Side-chain edits to a minibinder against the Entamoeba AP complex sigma subunit

The target was the sigma subunit of an Entamoeba AP complex, or possibly one domain of it, and the binder was a 92-residue minibinder.

Target sequence: MIKAFIIINNMGKIRLVRFYNHMKEEEQQKVVRDLYALLCKRTGKSCNIISVPQSIWGEKGITAVSRTYATLSFICVFDDNENELFIHSLIQNIVEVLDKCFENVCELDLVFHSDRVHYVLNEFIQAGLILNNDIDSIIRVLTEQAQLEKTDTPAIKQTAINV

Starting design: GPGELYKKYAKEIQIIAAEAYEALKAKYKRLGLLFPFDSKEELKNFLLEQNESFYQKHVVNEKAGNFKAAKMYFKRMINFVIYFLKVIRESQ

Structure prediction before any mutation:
């Protein structure tokens, strides 16, 4: 199962977190800080796969995959039931959908349109289960929804489809 | 011109950043989301950095003859400030 999806900047500052288990805000912040410290030990910030120590996550068999796109690092934390290479491709697909929605997604979009970013994540992952990894299907749904709501266009919808 | 708008928006961000911090923090609380900033100063610096980034990308692409991208980044700079003011208004 997917345990968390985390987006941080190149300074380790949180931009978005989704935990699929119950974890208090203080615990979430500590876990993210500890994960960033582990990932920073690696050179070439484009992609990392690490075993997450039990001291950080509280259980064995936890893996984190990180992919870096410009100033943003996307981290997916998962258990032994998930495939590392599939999670690596899942991160790429999530970023591609976000890029389509925000026309080159950036830190600002994550901060100001966090509800829309969480909506996109929900198309891929629900309750730690991967529901859909077909970017064409997800983009089609998002585009059709945006078209139907055109007369009531909120700023969030406008940003997600056009810059 | 675009450089004049950049300088104007940088001044506006400094004036309204504290109010924007409270508005954005309130929005995250209503949504049940973890707020990513520790202080008003941190948010202000983030906003100034984002505004400068859009402007610099506009300048670089314009000089390179990449006019579609240059127009996009300039539009992102303008829309960013408009959305920012909307967030403050909606929190009141």
């Amino acid at each position: 199962m997917i345990k968390a999806f985390i987006i941080i900047n190149n300074m380790g500052k949180i931009r978005l977190v989704r935990f699929y288990n119950h974890m208090k805000e203080e615990e979430q912040q500590k876990v993210v800080r500890d994960l960033y410290a582990l990932l920073c030990k690696r050179t070439g910030k484009s992609c990392n796969i690490i075993s997450v120590p039990q001291s950080i996550w509280g259980e064995k068999g936890i893996t984190a995959v990180s992919r870096t796109y410009a100033t943003l690092s996307f981290i997916c934390v998962f258990d032994d039931n998930e495939n590392e290479l599939f999670i690596h491709s899942l991160i790429q697909n999530i970023v591609e959908v976000l890029d389509k929605c925000f026309e080159n997604v950036c830190e600002l979009d994550l901060v100001f349109h966090s509800d829309r970013v969480h909506y996109v994540l929900n198309e891929f992952i629900q309750a730690g289960l991967i529901l859909n990894n077909d970017i064409d299907s997800i983009i089609r749904v998002l585009t059709e929804q945006a078209q139907l709501e055109k007369t009531d266009t909120p700023a969030i919808k406008q940003t997600a489809i056009n810059v | 011109g675009p450089g004049e708008l950049y300088k104007k928006y940088a001044k506006e961000i400094q004036i309204i950043a504290a109010e924007a911090y409270e508005a954005l923090k309130a929005k995250y609380k209503r949504l049940g989301l973890l707020f990513p900033f520790d202080s008003k100063e941190e948010l202000k610096n983030f906003l100034l950095e984002q505004n400068e980034s859009f402007y610099q990308k506009h300048v670089v692409n314009e000089k390179a003859g990449n006019f579609k991208a240059a127009k996009m980044y300039f539009k992102r700079m303008i829309n960013f400030v408009i959305y920012f003011l909307k967030v403050i208004r909606e929190s009141q």

Every structure and binding outcome here was predicted by computer rather than measured.

The starting design met the target with three helices and a loop. Binder residues Leu24, Leu47, Phe80, Tyr83 and Phe84 surrounded target Phe112, while binder Tyr28, Phe37 and Phe46 gathered at target Val111. Target Leu108 lay against binder Phe46, Gln50, Phe54 and Phe80. Salt bridges joined binder Asp38 and Glu42 to target Lys13, and binder Arg76 to target Asp109. Each design below was made from, and compared with, the best so far, called the incumbent.

1. L33N left predicted binding about unchanged relative to the incumbent, and was not kept. In the binder's loop, Leu33 had rested on target Ser114 and His118; asparagine stayed against His118 and hydrogen-bonded to it. The salt bridges to target Lys13 disappeared, so gains and losses may have balanced.

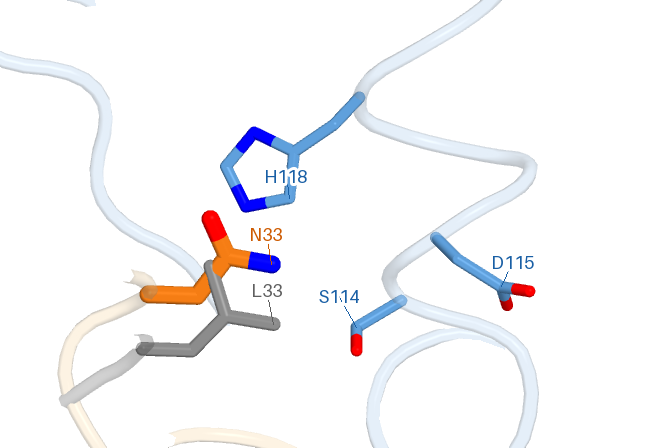
L33N beside target Ser114, Asp115 and His118, with the old side chain gray, the new one orange and target residues blue. In every panel, a dashed line is a polar contact in that particular model; the description keeps to bonds found in a majority of the models.

2. L31E/K68E registered no real change in computed binding, and the incumbent stayed. On binder helix 1, Glu31 put a negative charge near target Asp115, where leucine had packed. Binder Lys27 traded its hydrogen bond to the backbone of target Phe112 for a salt bridge with Asp115, perhaps offsetting the repulsion. Binder position 68, on helix 3, made no lasting contact in either form.

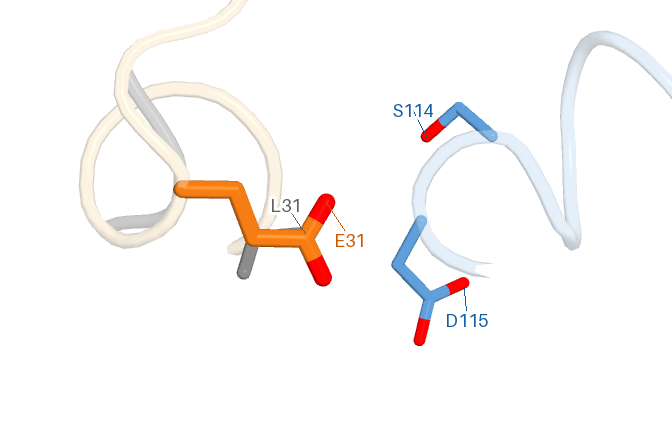
L31E with target Ser114 and Asp115.

3. The model estimated that Y28F/K75I greatly diminished binding, and the pair was dropped. Tyr28, on binder helix 1, had packed against target Val111 and Ser114, hydrogen-bonding to the serine and to the valine's backbone. Binder Lys75, on helix 3, had no steady partner. The lost tyrosine hydroxyl was a plausible cause, but the edits were not separated and the variant could not be placed reliably.

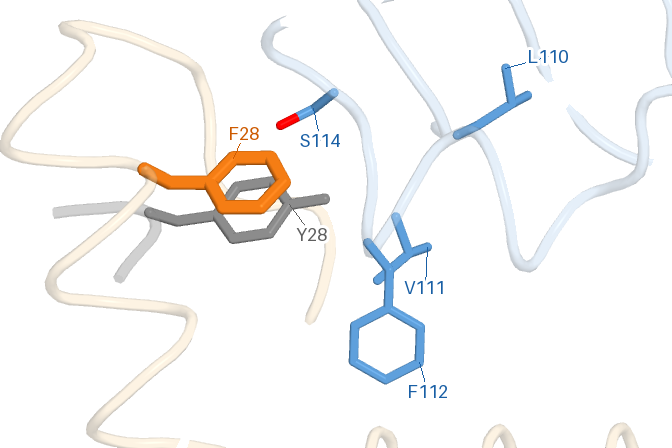
Y28F with target Leu110, Val111, Phe112 and Ser114.

4. With F46S, the binder was expected to hold the target less avidly, so the incumbent remained. Phe46, on binder helix 2, had spanned target Arg15, Glu107, Leu108 and Val111. No dependable arrangement emerged for the variant, but a small polar serine probably could not replace the ring's broad nonpolar surface.

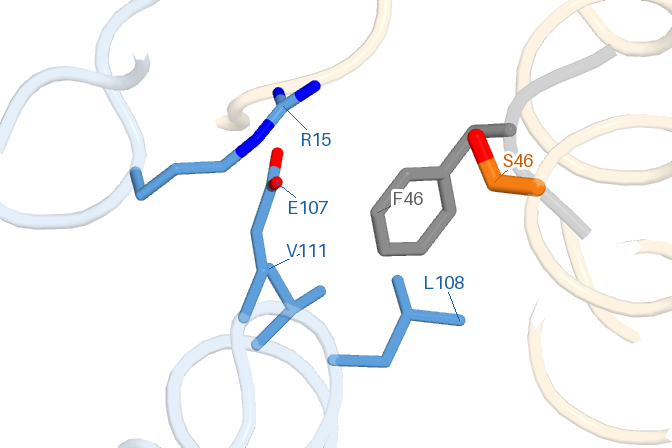
F46S with target Arg15, Glu107, Leu108 and Val111.

5. When Q50L/M72I was introduced, the predicted verdict was severe impairment, and neither edit was kept. Gln50, on binder helix 2, had leaned on target Leu108, while Met72, on binder helix 3, had only grazed target Glu103 and Asn104. Leucine beside leucine might have seemed a natural match. With the variant's placement uncertain, the contacts did not explain the loss.

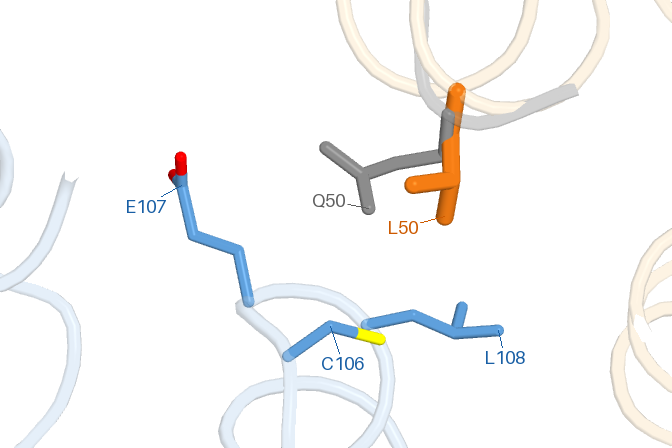
Q50L with target Cys106, Glu107 and Leu108.

6. With the incumbent as the baseline, E42I/F80L lowered predicted affinity and was set aside. Ile42, on binder helix 2, could not keep glutamate's salt bridge to target Lys13, and the bridge from binder Asp38 went too. On binder helix 3, Leu80 still met target Leu108 but no longer Phe112, which also lost touch with binder Leu24 and Leu47. Either edit could have contributed.

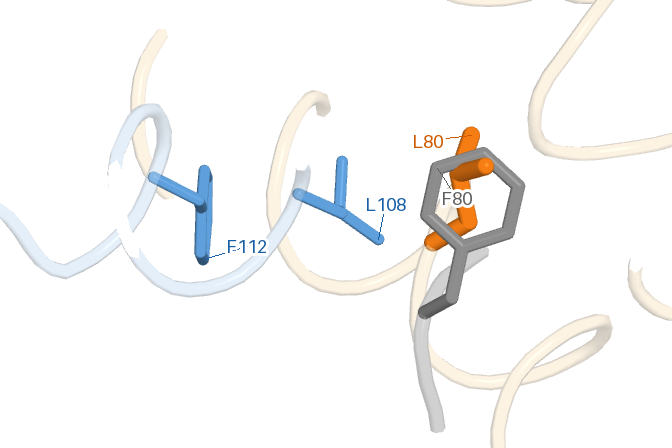
F80L with target Leu108 and Phe112.

7. For E42D, the computed call was essentially unchanged binding, and the incumbent stood. The shorter aspartate kept the negative charge but scarcely reached target Lys13. This suggested that a full salt bridge from binder position 42 was dispensable, at least while an acid remained there.

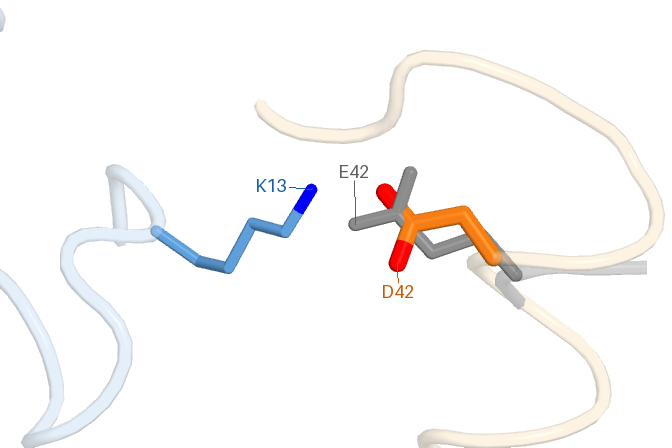
E42D with target Lys13.

8. Q50R was a large predicted regression from the incumbent and was discarded. It replaced the neutral binder glutamine lying against target Leu108 with a longer, charged side chain, and no trustworthy pose resulted. Together with design 5, this hinted that the site suited glutamine's particular shape and polarity, though only here was the position edited alone.

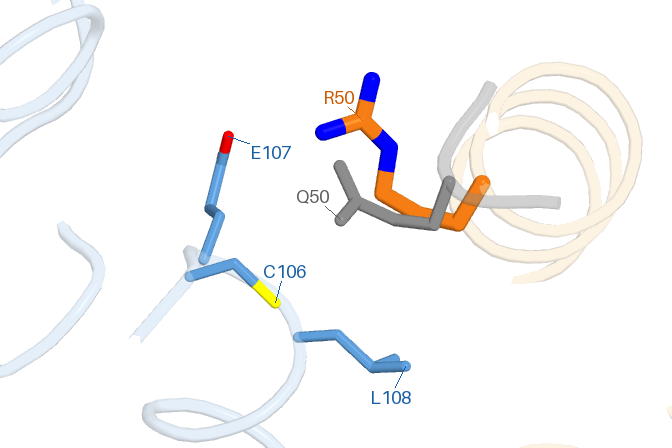
Q50R with target Cys106, Glu107 and Leu108.

9. By the model's estimate, F37Y sharply diminished binding, so phenylalanine stayed. Phe37, in the binder's loop, had sat against target Val111. Tyrosine added only a hydroxyl, which may have lacked room or a hydrogen-bond partner in that nonpolar setting. The modelled complex was too uncertain to confirm this.

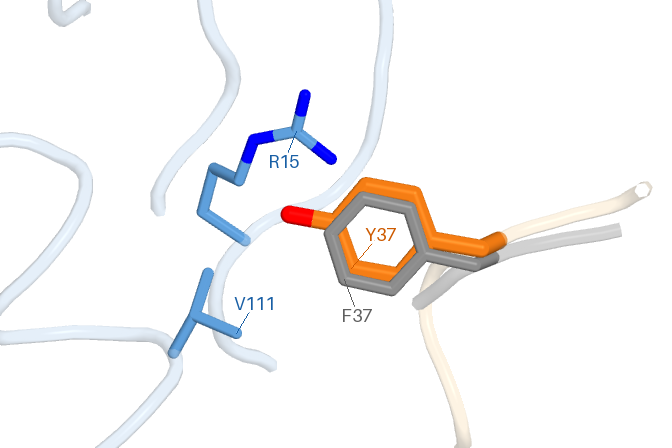
F37Y with target Arg15 and Val111.

10. With F80T, the binder was predicted to bind more avidly, and this design became the incumbent. Binder Thr80 kept the contact with target Leu108 and gave up Phe112. Meanwhile binder Tyr83 reached target Leu108 and binder Val87 reached target Phe112, although binder Gln50 left Leu108 and binder Asp38 lost its bridge to target Lys13. The smaller residue may have let helix 3 settle differently. Leucine had also shed the Phe112 contact in design 6, but without these gains and alongside another edit.

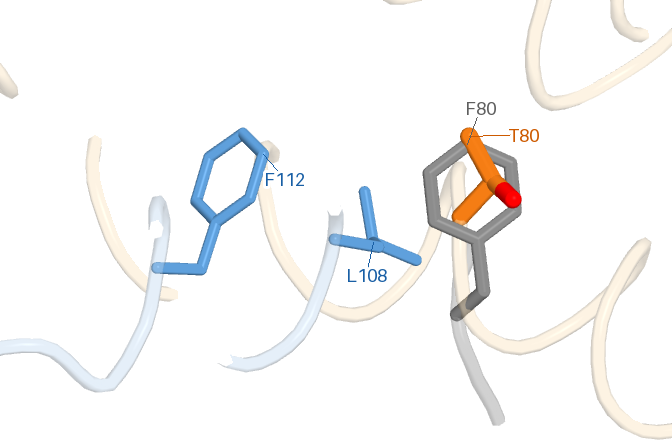
F80T with target Leu108 and Phe112.

11. Once K86E was added, the computed verdict was a large improvement, and the edit joined F80T in the incumbent. Lys86, on binder helix 3, had touched the target's last residue, Val163, whereas glutamate found no stable partner. Binder Arg76 came to rest on target Cys106, losing its salt bridge to Asp109 and its hydrogen bonds to the backbones of Phe102 and Glu103. These contacts did not account for so large a gain.

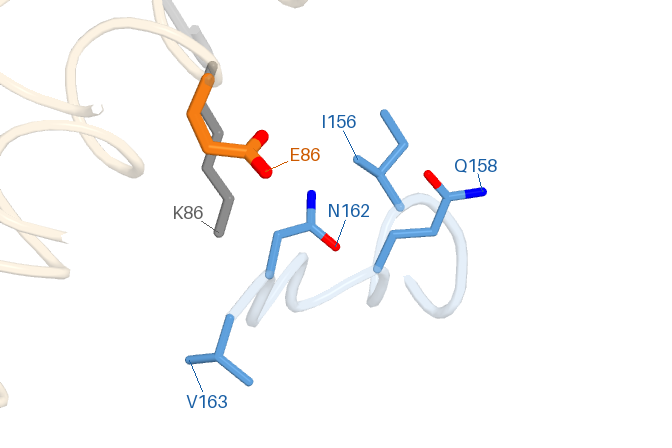
K86E with target Ile156, Gln158, Asn162 and Val163.

12. Against that new baseline, N79Y lowered modelled affinity and was not carried forward. Asn79, on binder helix 3, had just brushed target Leu108; tyrosine instead lay against Thr159, near the target's C terminus. Binder Arg76 recovered the polar contacts lost in design 11. One tentative reading of both designs was that engaging this end of the target brought no benefit.

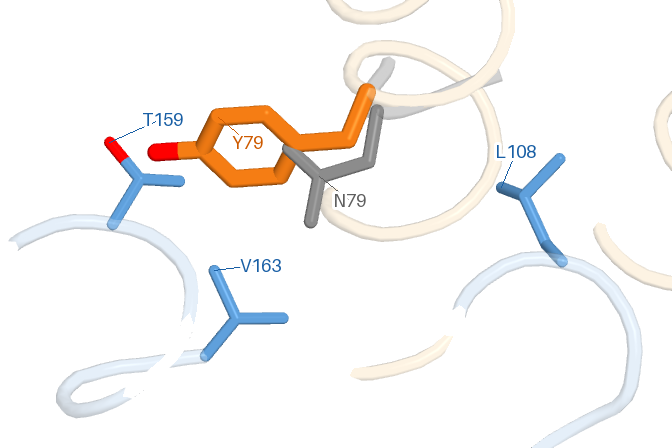
N79Y with target Leu108, Thr159 and Val163.

13. P36Y/R76K improved predicted binding relative to the incumbent, and both edits were adopted. In the binder's loop, Pro36 had hardly met target Ile14 and Arg15. Tyrosine covered both, reached target Val111 and hydrogen-bonded to the Arg15 backbone. On binder helix 3, Lys76 kept arginine's contacts with target Asn104, left Cys106, and added a hydrogen bond to the Glu103 backbone and a salt bridge with Asp109. Elsewhere, binder Phe54 gained target Cys106, binder Leu34 left target Ile14, and binder Tyr28 lost its hydrogen bond to target Ser114. This design alone could not apportion the credit.

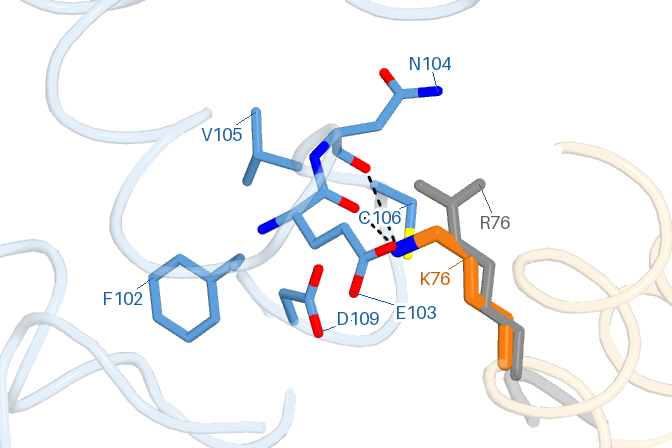
R76K with target Phe102, Glu103, Asn104, Cys106 and Asp109.

14. L47D marked a steep regression in computed binding and was rejected. Leu47, on binder helix 2, had formed part of the nonpolar wall around target Phe112. The variant had no reliable pose, but burying a carboxylate beside that ring would probably have cost hydration with little in return.

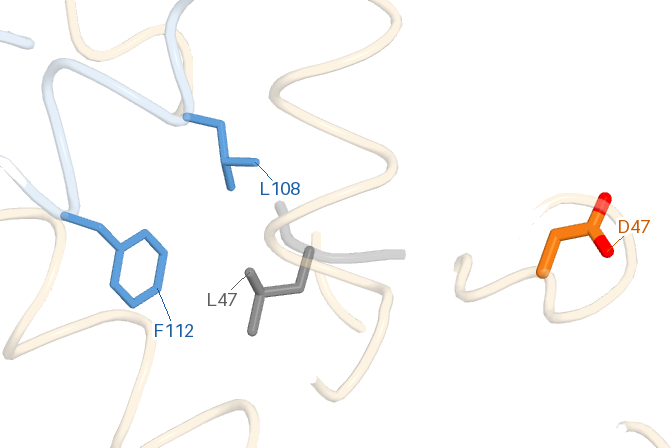
L47D, laid onto the earlier design's pose, with target Leu108 and Phe112.

15. The model judged that K75V/Y83R greatly diminished binding, and the incumbent held. By now binder Lys75 had a salt bridge to target Glu103, which valine could not make. On binder helix 3, Arg83 preserved tyrosine's packing against target Leu108, Phe112 and His113, and met Asp109 through a salt bridge in place of packing and a hydrogen bond. The binder's loop also loosened: its Leu34 left target Val17, and its Tyr36 lost target Val111 and the bond to the Arg15 backbone. Neither edit could be blamed alone.

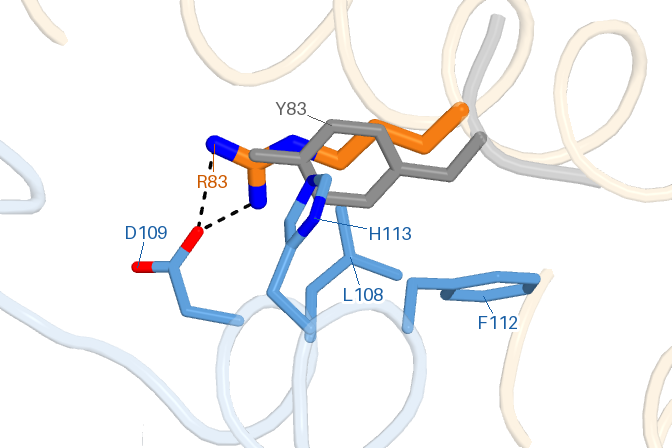
Y83R with target Leu108, Asp109, Phe112 and His113.

16. With L33F/L34F, less avid binding was predicted, and both loop leucines were retained. Binder Phe33 extended from target His118 to Ser114 and Asp115, while binder Phe34 kept target Glu25 and Gln29 but lost Val17. Binder Tyr36 came away from target Arg15 and Val111, suggesting that the bulkier rings displaced a useful neighbour.

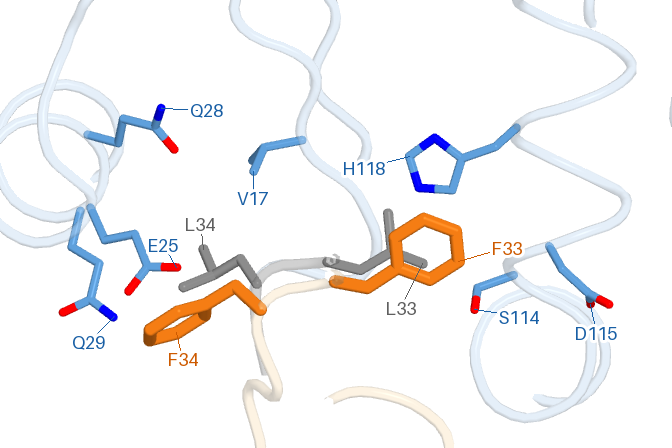
L33F/L34F with target Val17, Glu25, Gln29, Ser114, Asp115 and His118.

17. When L33S/V87W was introduced, the modelled verdict was impairment, and the incumbent remained. Binder Ser33 only skimmed target His118, and Trp87 on binder helix 3 only skimmed target Phe112, where leucine and valine had packed. Binder Thr80 and Phe84 lost target Leu108 and Phe112 respectively, though binder Leu34 gained target Ile14 and binder Lys76 gained target Cys106. Tryptophan may have crowded helix 3, but the serine could also have mattered.

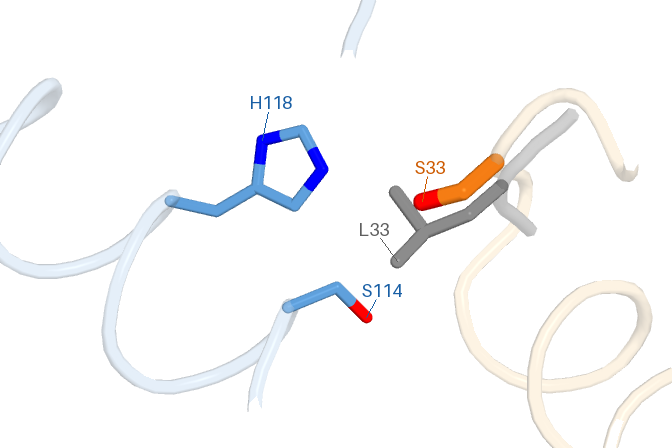
L33S with target Ser114 and His118.

18. K76R kept predicted affinity near the incumbent's baseline, so lysine stayed. The restored binder arginine hydrogen-bonded to the backbone of target Asn104 and lay against Cys106, without lysine's links to Glu103 and Asp109. Because undoing this half of design 13 mattered little, P36Y had probably supplied most of that gain.

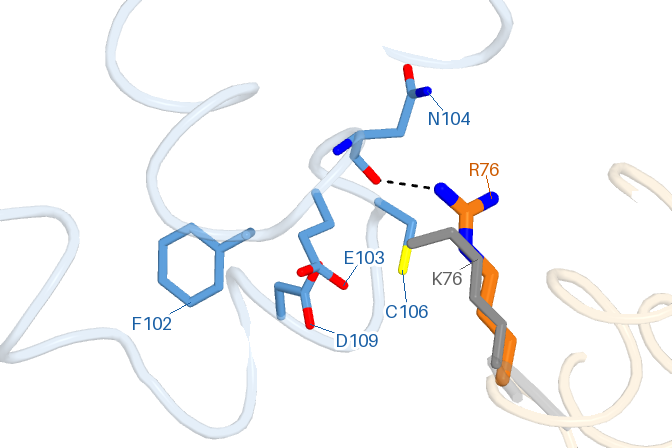
K76R with target Phe102, Glu103, Asn104, Cys106 and Asp109.

The best of the series was design 13, which carried P36Y/R76K/F80T/K86E. Its interface was confidently modelled, and its predicted binding ranked far above that of the start.

Final design: GPGELYKKYAKEIQIIAAEAYEALKAKYKRLGLLFYFDSKEELKNFLLEQNESFYQKHVVNEKAGNFKAAKMYFKKMINTVIYFLEVIRESQ

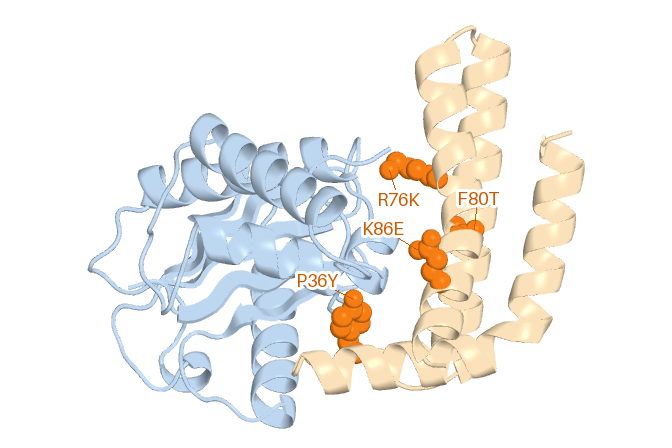
The final complex, with the target pale blue, the binder pale orange and side chains that differ from the start as orange spheres.

The predictions favored a binder that enclosed target Leu108, Val111 and Phe112 in well-fitted, largely nonpolar side chains. On the binder, this meant phenylalanine at 37 and 46 and leucine at 47, supported by Leu24, Tyr83, Phe84 and Val87, with the small threonine preferred to phenylalanine at 80. Binder tyrosines at 28 and 36 combined packing with hydrogen bonds to the target's backbone, although the case for Tyr28 rested on a paired edit. Glutamine at binder position 50 and glutamate at 86 were also favored, for reasons the contacts left unclear.

Around this core, the preferred design faced target Lys13 with acidic residues, and target Glu103, Asp109 and Asp115 with basic ones; either acid served at binder position 42, and either lysine or arginine at 76. The predictions argued against aspartate at binder position 47, arginine at 50, serine at 46 and tyrosine at 37 or 79, and, less certainly, against larger aromatics at 33, 34 and 87.